Student: The target is a DUF1439 domain-containing protein from Zobellella, possibly just one domain of it: MKIILFLIVFGISQLTQAQTLILTEQQLNERLNNSLDKEYPFTLGDWLNADIRLQQIAMTLGRPEADKVRISGKLWIQLAQPDTRYSWLLDGNFSARPRYDNQLGALFLDEFELLEYRLESSSQPKASMFMPYLLQGLAQYLSRYPVYVLDEADPLQARIKQRLVRLEVQPGRLLLQGSD

The starting design is a 71-residue minibinder: NEDDEDLEDLIEALIFFEKMKDEADKEIKKRAKKGKDDDKGEFLKALRGFLEPVIRRLREAIAEMERRRNQ

Predicted starting complex, target first:
Amino acid sequence: MKIILFLIVFGISQLTQAQTLILTEQQLNERLNNSLDKEYPFTLGDWLNADIRLQQIAMTLGRPEADKVRISGKLWIQLAQPDTRYSWLLDGNFSARPRYDNQLGALFLDEFELLEYRLESSSQPKASMFMPYLLQGLAQYLSRYPVYVLDEADPLQARIKQRLVRLEVQPGRLLLQGSD
Amino acid sequence: NEDDEDLEDLIEALIFFEKMKDEADKEIKKRAKKGKDDDKGEFLKALRGFLEPVIRRLREAIAEMERRRNQ
């Protein structure tokens, strides 16, 4: 959520004149690196305490396939139950085709594919047994549900929804195209 | 043996993910009763939506492994 909102807010500041905005791969990676090393803790009742950390996130735009993004990085996941702790480190590379629906104000990821990955578990030797099912679930979910929906109750996001018409990936850059 | 261990590992994973979905459902309902519509609530709905196909695929895999084991 924070990364997507950050990109949208940065784009909005440039769309005040109803023009096409170009975000370079370098600019996007610089923004991602400024957001790295964040922990994302959450709890599910008394049963689970979870912490997720993203590291070394890098984005490649429109290479080798036009219209697609590639994202590489490390995902550290720690799950703690009262008596047990699980840890995973996923080091992976995936691709997807971003699609903006301006009627919904929603961003989708089509054609999600995990290209390669390395999974290490410090406490559960069989995590690799269920990883294929997690990936299938993720691909199915991403093909049907948006990864972000603009909140019309937020005045800034309402303005973004009103102005942003199209998002296009090109080699080395992302185009945000506004309307009148 | 290895097939029995693999089956038991998948069953353990299924139980874990089913519990996670149940706990997420509980929290979603609790937040709805309090009228909260925040980022955590949206994350929980996304988690539930992600877990549904995961649980379905795990159940299918376990059923197939049990069928092979009984041949």
């Amino acid at each position: 959520m924070k990364i997507i909102l950050f990109l949208i807010v940065f784009g909005i500041s440039q769309l005040t004149q109803a023009q096409t905005l170009i975000l370079t791969e370098q600019q996007l990676n610089e923004r991602l690196n400024n957001s790295l090393d964040k922990e994302y803790p959450f709890t599910l009742g008394d049963w689970l305490n979870a912490d997720i950390r993203l590291q070394q996130i890098a984005m490649t735009l429109g290479r080798p396939e036009a219209d697609k993004v590639r994202i590489s990085g490390k995902l550290w996941i720690q799950l703690a139950q009262p008596d047990t702790r699980y840890s995973w480190l996923l080091d992976g590379n995936f691709s997807a085709r971003p699609r903006y629906d301006n009627q919904l104000g929603a961003l989708f990821l089509d054609e999600f594919e995990l290209l390669e990955y390395r999974l290490e578990s410090s406490s559960q030797p069989k995590a690799s047994m269920f990883m294929p099912y997690l990936l299938q679930g993720l691909a199915q979910y991403l093909s049907r549900y948006p990864v972000y929906v603009l909140d019309e109750a937020d005045p800034l996001q309402a303005r973004i929804k009103q102005r942003l018409v199209r998002l296009e990936v090109q080699p080395g850059r992302l185009l945000l195209q506004g309307s009148d | 043996n290895e097939d029995d261990e693999d089956l038991e590992d998948l069953i353990e994973a299924l139980i874990f993910f089913e519990k996670m979905k149940d706990e997420a459902d509980k929290e979603i309902k609790k937040r709805a009763k309090k009228g909260k519509d925040d980022d955590k609530g949206e994350f929980l709905k996304a988690l539930r939506g992600f877990l549904e196909p995961v649980i379905r695929r795990l159940r299918e895999a376990i059923a197939e492994m049990e069928r092979r084991r009984n041949q």

How does it sit on the target?

Tutor: It uses two helices. On the first, binder F16, K19, M20 and E23 gather around target W47, while D6, L10, A13 and F17 lie along target M129, F130 and L134. On the second, binder F43 meets target F42, and the stretch from F50 to A61 follows the target helix from Y133 to Q140. All structures and binding effects here are computed, and none is measured.

Student: What happens with K to E at position 19 together with F to M at position 50?

Tutor: Predicted binding is about the same, so the start remains the running best. Binder residue 19 rests on target W47 with either charge. Binder M50 keeps target L138, trading L134 and G137 for Y141, so a flexible hydrophobic chain may be able to stand in for the ring.

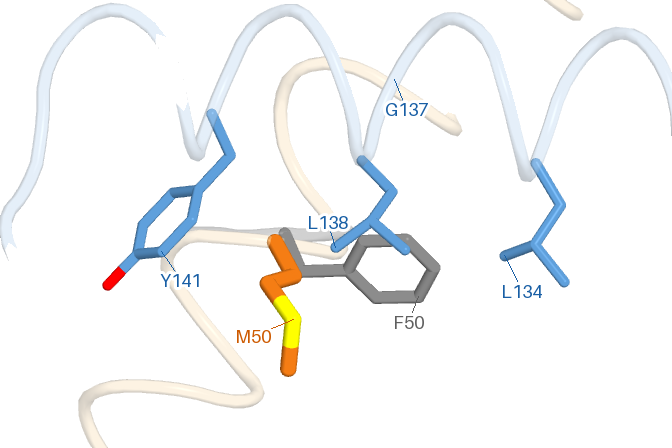
F to M at position 50 near target L134, G137, L138 and Y141, with the old side chain gray, the new one orange and target residues blue. Dashes in these pictures mark polar contacts in a single prediction; a bond that most other predictions lack is treated as absent in the text.

Student: And F to H at position 16?

Tutor: That candidate is predicted to bind worse, and it has no reliable placement on the target. Binder F16 lies against target W47 and L79, an oily patch that probably suits histidine's smaller, polar ring poorly.

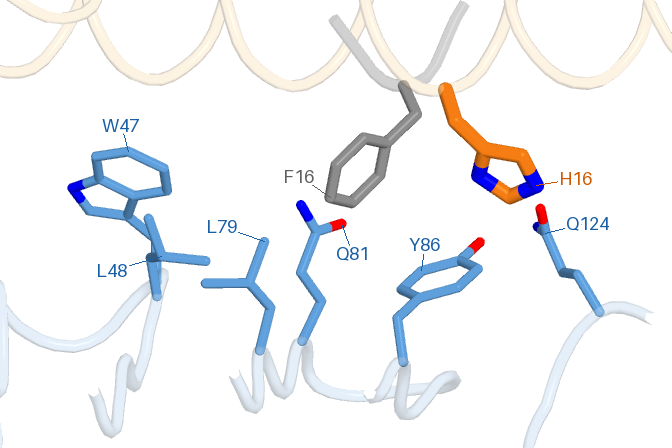
F to H at position 16, with target W47, L48, L79 and Q81.

Student: What about F to V at position 16?

Tutor: It too is predicted to bind worse, with an uncertain pose. Valine is hydrophobic but short and branched, so it may fail to span target W47 and L79 as the flat ring does.

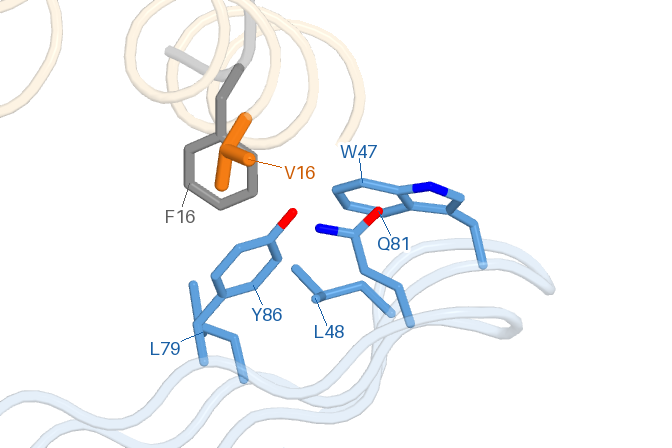
F to V at position 16, with target W47, L48 and L79.

Student: How does P to N at position 53 fare?

Tutor: Worse binding is predicted, and the binder's position becomes unclear. Binder P53 sits over target G137. Glycine leaves the helix surface open, and a polar amide may make a poorer cover than proline's hydrocarbon ring.

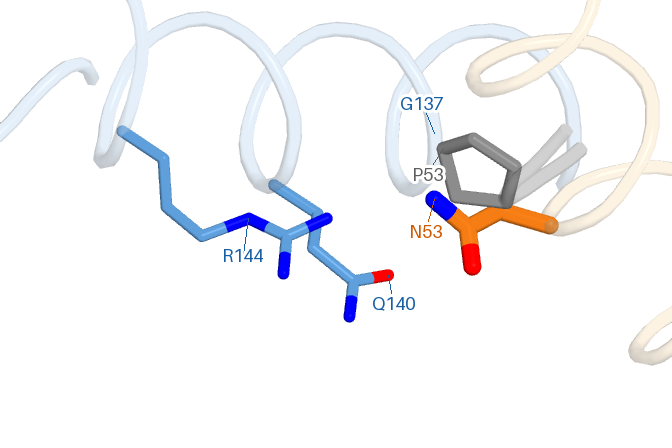
P to N at position 53, with target G137, Q140 and R144.

Student: Take L to I at position 10 with K to D at position 40.

Tutor: The prediction hardly moves, and neither mutation is kept. Binder I10 still meets target M129 and adds Y133. Binder K40 only grazes target T43, and D40 makes no lasting contact, so there is probably little to lose there.

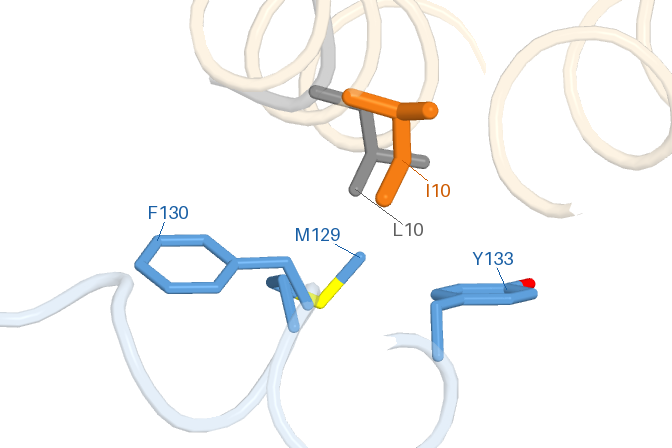
L to I at position 10, with target M129, F130 and Y133.

Student: What does F to Y at position 43 do?

Tutor: It is predicted to bind about as well. The binder's ring loses its steady contact with target F42, while binder K40 gains a hydrogen bond to the backbone of target T43. Either these offset each other or the ring contact matters little.

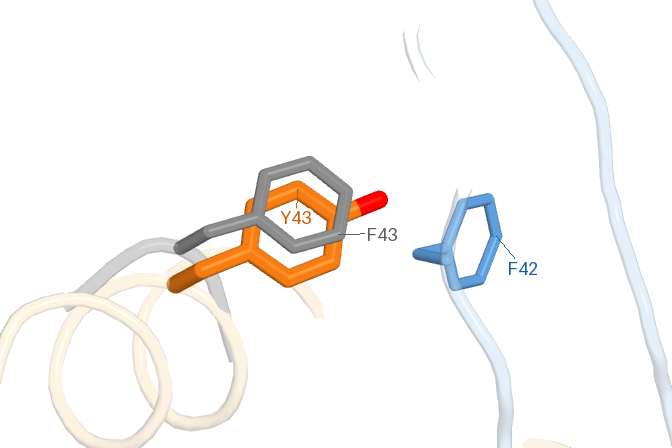
F to Y at position 43, with target F42.

Student: And D to S at position 6 plus P to D at position 53?

Tutor: The pair is predicted to bind worse, without a trustworthy pose. Binder D6 normally touches target M129, and P53 covers target G137. A charge over that glycine may be unfavorable, as asparagine seems to be, but the two mutations cannot be separated.

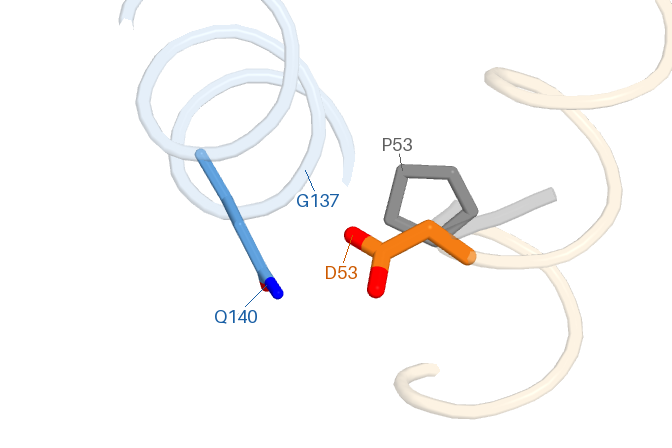
P to D at position 53, with target G137 and Q140.

Student: What about A to G at position 61?

Tutor: This candidate is predicted to bind better and becomes the running best. Without its methyl group, binder residue 61 only brushes target Y133. Binder V54 gains target G137, and R57 loses its hydrogen bond to target Q136. The helix may settle differently, though the contacts do not clearly explain the gain.

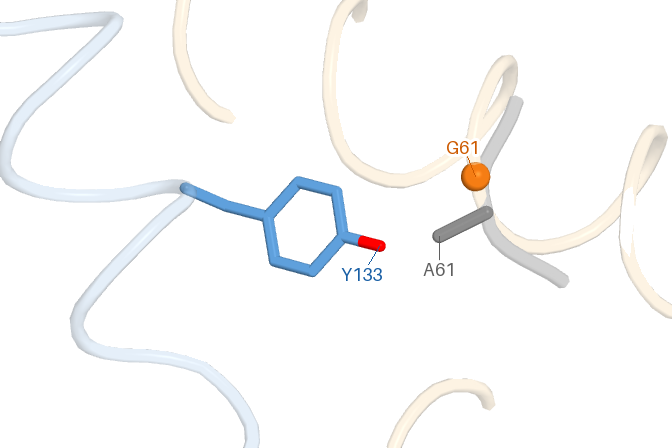
A to G at position 61, with target Y133.

Student: Building on that, M to E at position 20?

Tutor: It is predicted to bind far worse, and no dependable pose emerges. Binder M20 presses against target W47. Glutamate probably brings a charge into a hydrophobic contact, where shedding its surrounding water is costly.

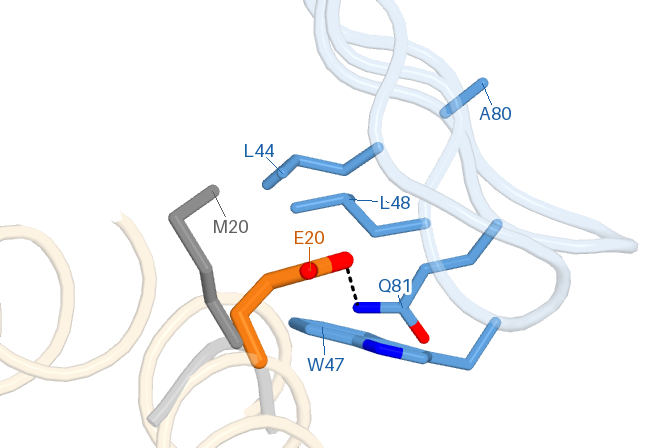
M to E at position 20, with target L44, W47 and L48.

Student: How about F to W at position 43?

Tutor: Predicted binding is essentially unchanged, so the running best stands. Binder W43 keeps target F42, and binder F50 picks up target Y141. With tyrosine also neutral, this site seems indifferent among these rings.

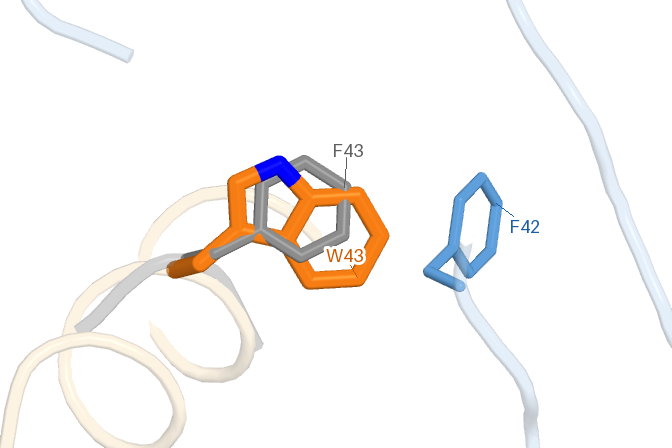
F to W at position 43, with target F42.

Student: And F to Y at position 17?

Tutor: The prediction is far worse binding, with no clear docking arrangement. Binder F17 nestles against target F130 and L134. Tyrosine adds only a hydroxyl, but that group probably finds neither room nor a hydrogen-bond partner among these nonpolar side chains.

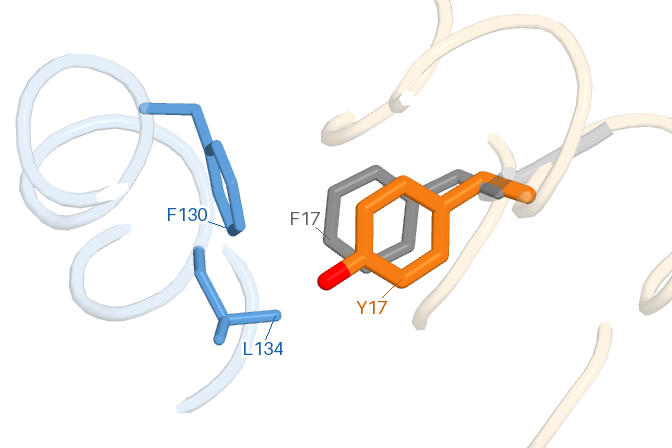
F to Y at position 17, with target F130 and L134.

Student: What comes of L to F at position 44 with R to N at position 57?

Tutor: Together they are predicted to bind better, and both join G61 in the running best. Binder F44 rests on target L44, which the binder's leucine scarcely reached. Binder N57 keeps the arginine's contact with target Y133 and hydrogen bond to Q140, and adds contact with Q136. Binder F50 also gains target G137 and Y141. A closer fit is plausible, but neither mutation can be credited alone.

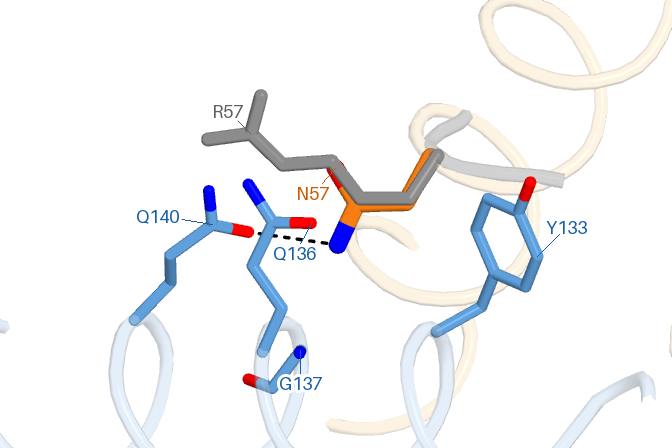
R to N at position 57, with target Y133, Q136, G137 and Q140.

Student: Consider L to V at position 10 with F to Y at position 16.

Tutor: That candidate is predicted to bind worse. In the running best, binder L10 reaches target M129, F130 and Y133, while the shorter valine retains only M129. Binder Y16 keeps target W47 and L79 and adds Y86. The lost packing, the added hydroxyl or both could be responsible.

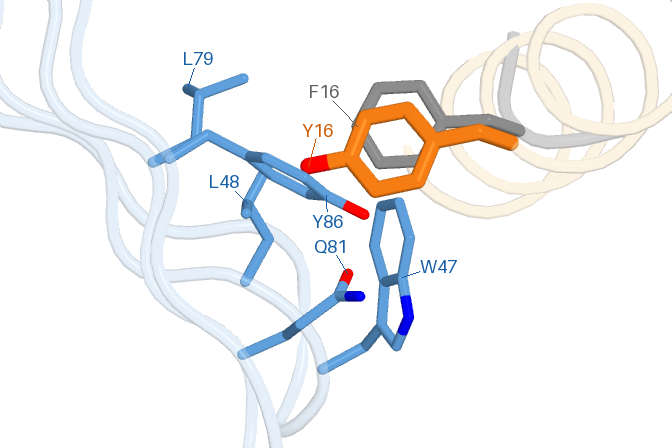
F to Y at position 16, with target W47, L79 and Y86.

Student: What about P to F at position 53?

Tutor: It is predicted to bind far better and becomes the running best. Binder P53 touches target G137 and Q140, and F53 extends this to Y141 and R144. Binder N57 also gains a hydrogen bond to the backbone of target Y133. The broad nonpolar ring probably fills the space over the glycine, which fits the poorer predictions with small polar residues. Removing proline may help the helix too, though asparagine shows that this alone is not enough.

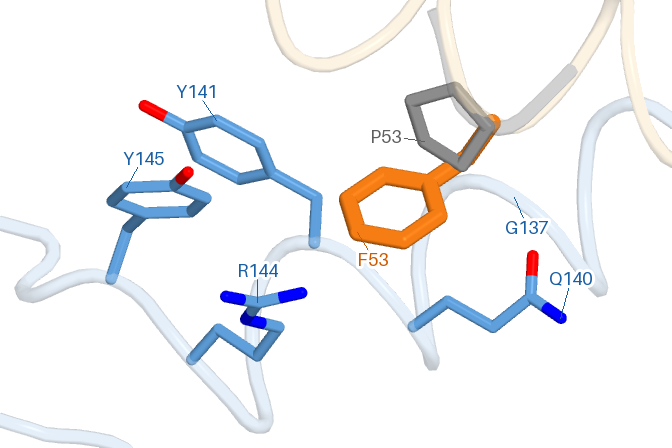
P to F at position 53, with target G137, Q140, Y141 and R144.

Student: And V to I at position 54?

Tutor: Binding is predicted to be worse. Binder I54 meets target L134 just as valine does, but binder F50 loses its contact with that leucine. The extra carbon may crowd a snug site.

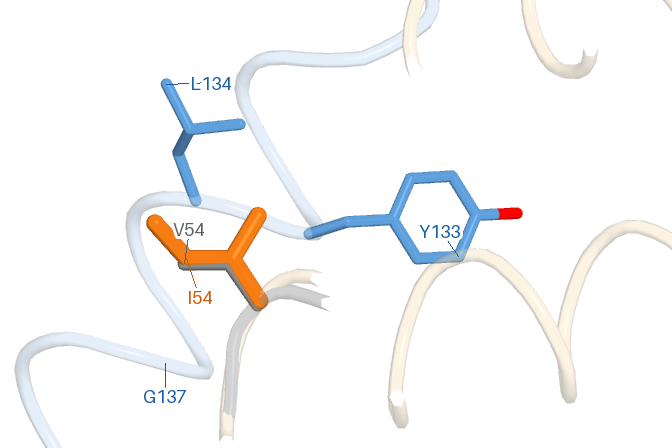
V to I at position 54, with target Y133, L134 and G137.

Student: What does D to H at position 6 give?

Tutor: There is no real change in predicted binding, and it is not kept. Either residue touches target M129, although binder D9 loses that contact. The aspartate's charge seems dispensable here.

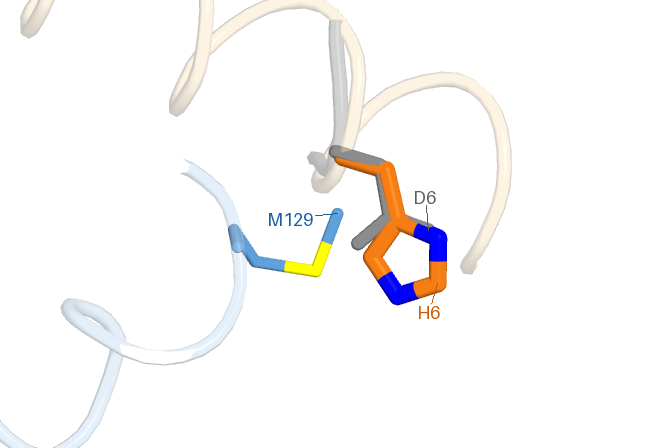
D to H at position 6, with target M129.

Student: And V to N at position 54?

Tutor: This one is predicted to bind far worse. Binder N54 still touches target L134 and hydrogen bonds to its backbone, while binder N57 loses its bond to the backbone of target Y133. The new bond probably cannot repay burying a polar group. Taken with isoleucine, this suggests a site that prefers something both small and nonpolar.

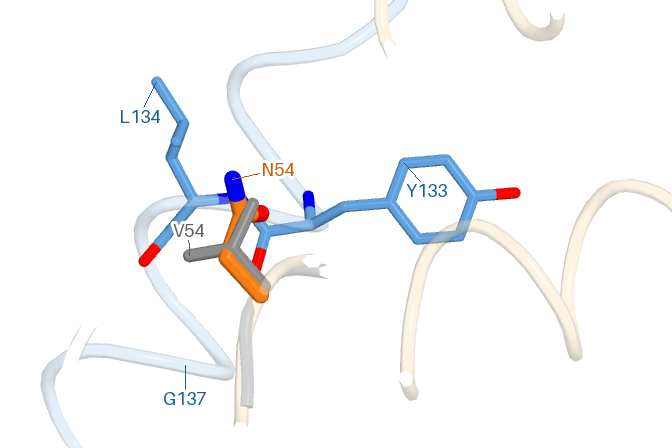
V to N at position 54, with target Y133, L134 and G137.

Student: Which design comes out best overall?

Tutor: The one carrying F44, F53, N57 and G61. It has a confidently modelled interface and is predicted to bind far better than the start. Its sequence is: NEDDEDLEDLIEALIFFEKMKDEADKEIKKRAKKGKDDDKGEFFKALRGFLEFVIRNLREGIAEMERRRNQ

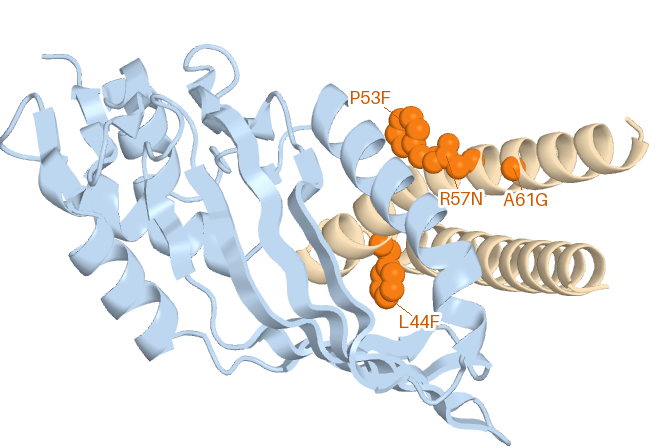
The final complex, with the target pale blue, the binder pale orange and side chains that differ from the start as orange spheres.

Student: So what does this target want from a binder?

Tutor: The predictions favor nonpolar cover on two surfaces. Around target W47 and L79, that means phenylalanine at binder position 16 and methionine at 20. Along the target helix, it means phenylalanine at 17 against F130 and L134, a compact valine at 54 against L134, and a large ring at 53 over G137, reaching Y141 and R144.

Glycine is favored over alanine at binder position 61, and F44 and N57 are favored as a pair. Positions 6, 19, 40, 43 and 50 appear to tolerate the mutations in the neutral candidates, as does 10 with isoleucine.

The predictions argue against a smaller side chain at 16, a hydroxyl at 17, a negative charge at 20, small polar residues at 53, and extra bulk or polarity at 54.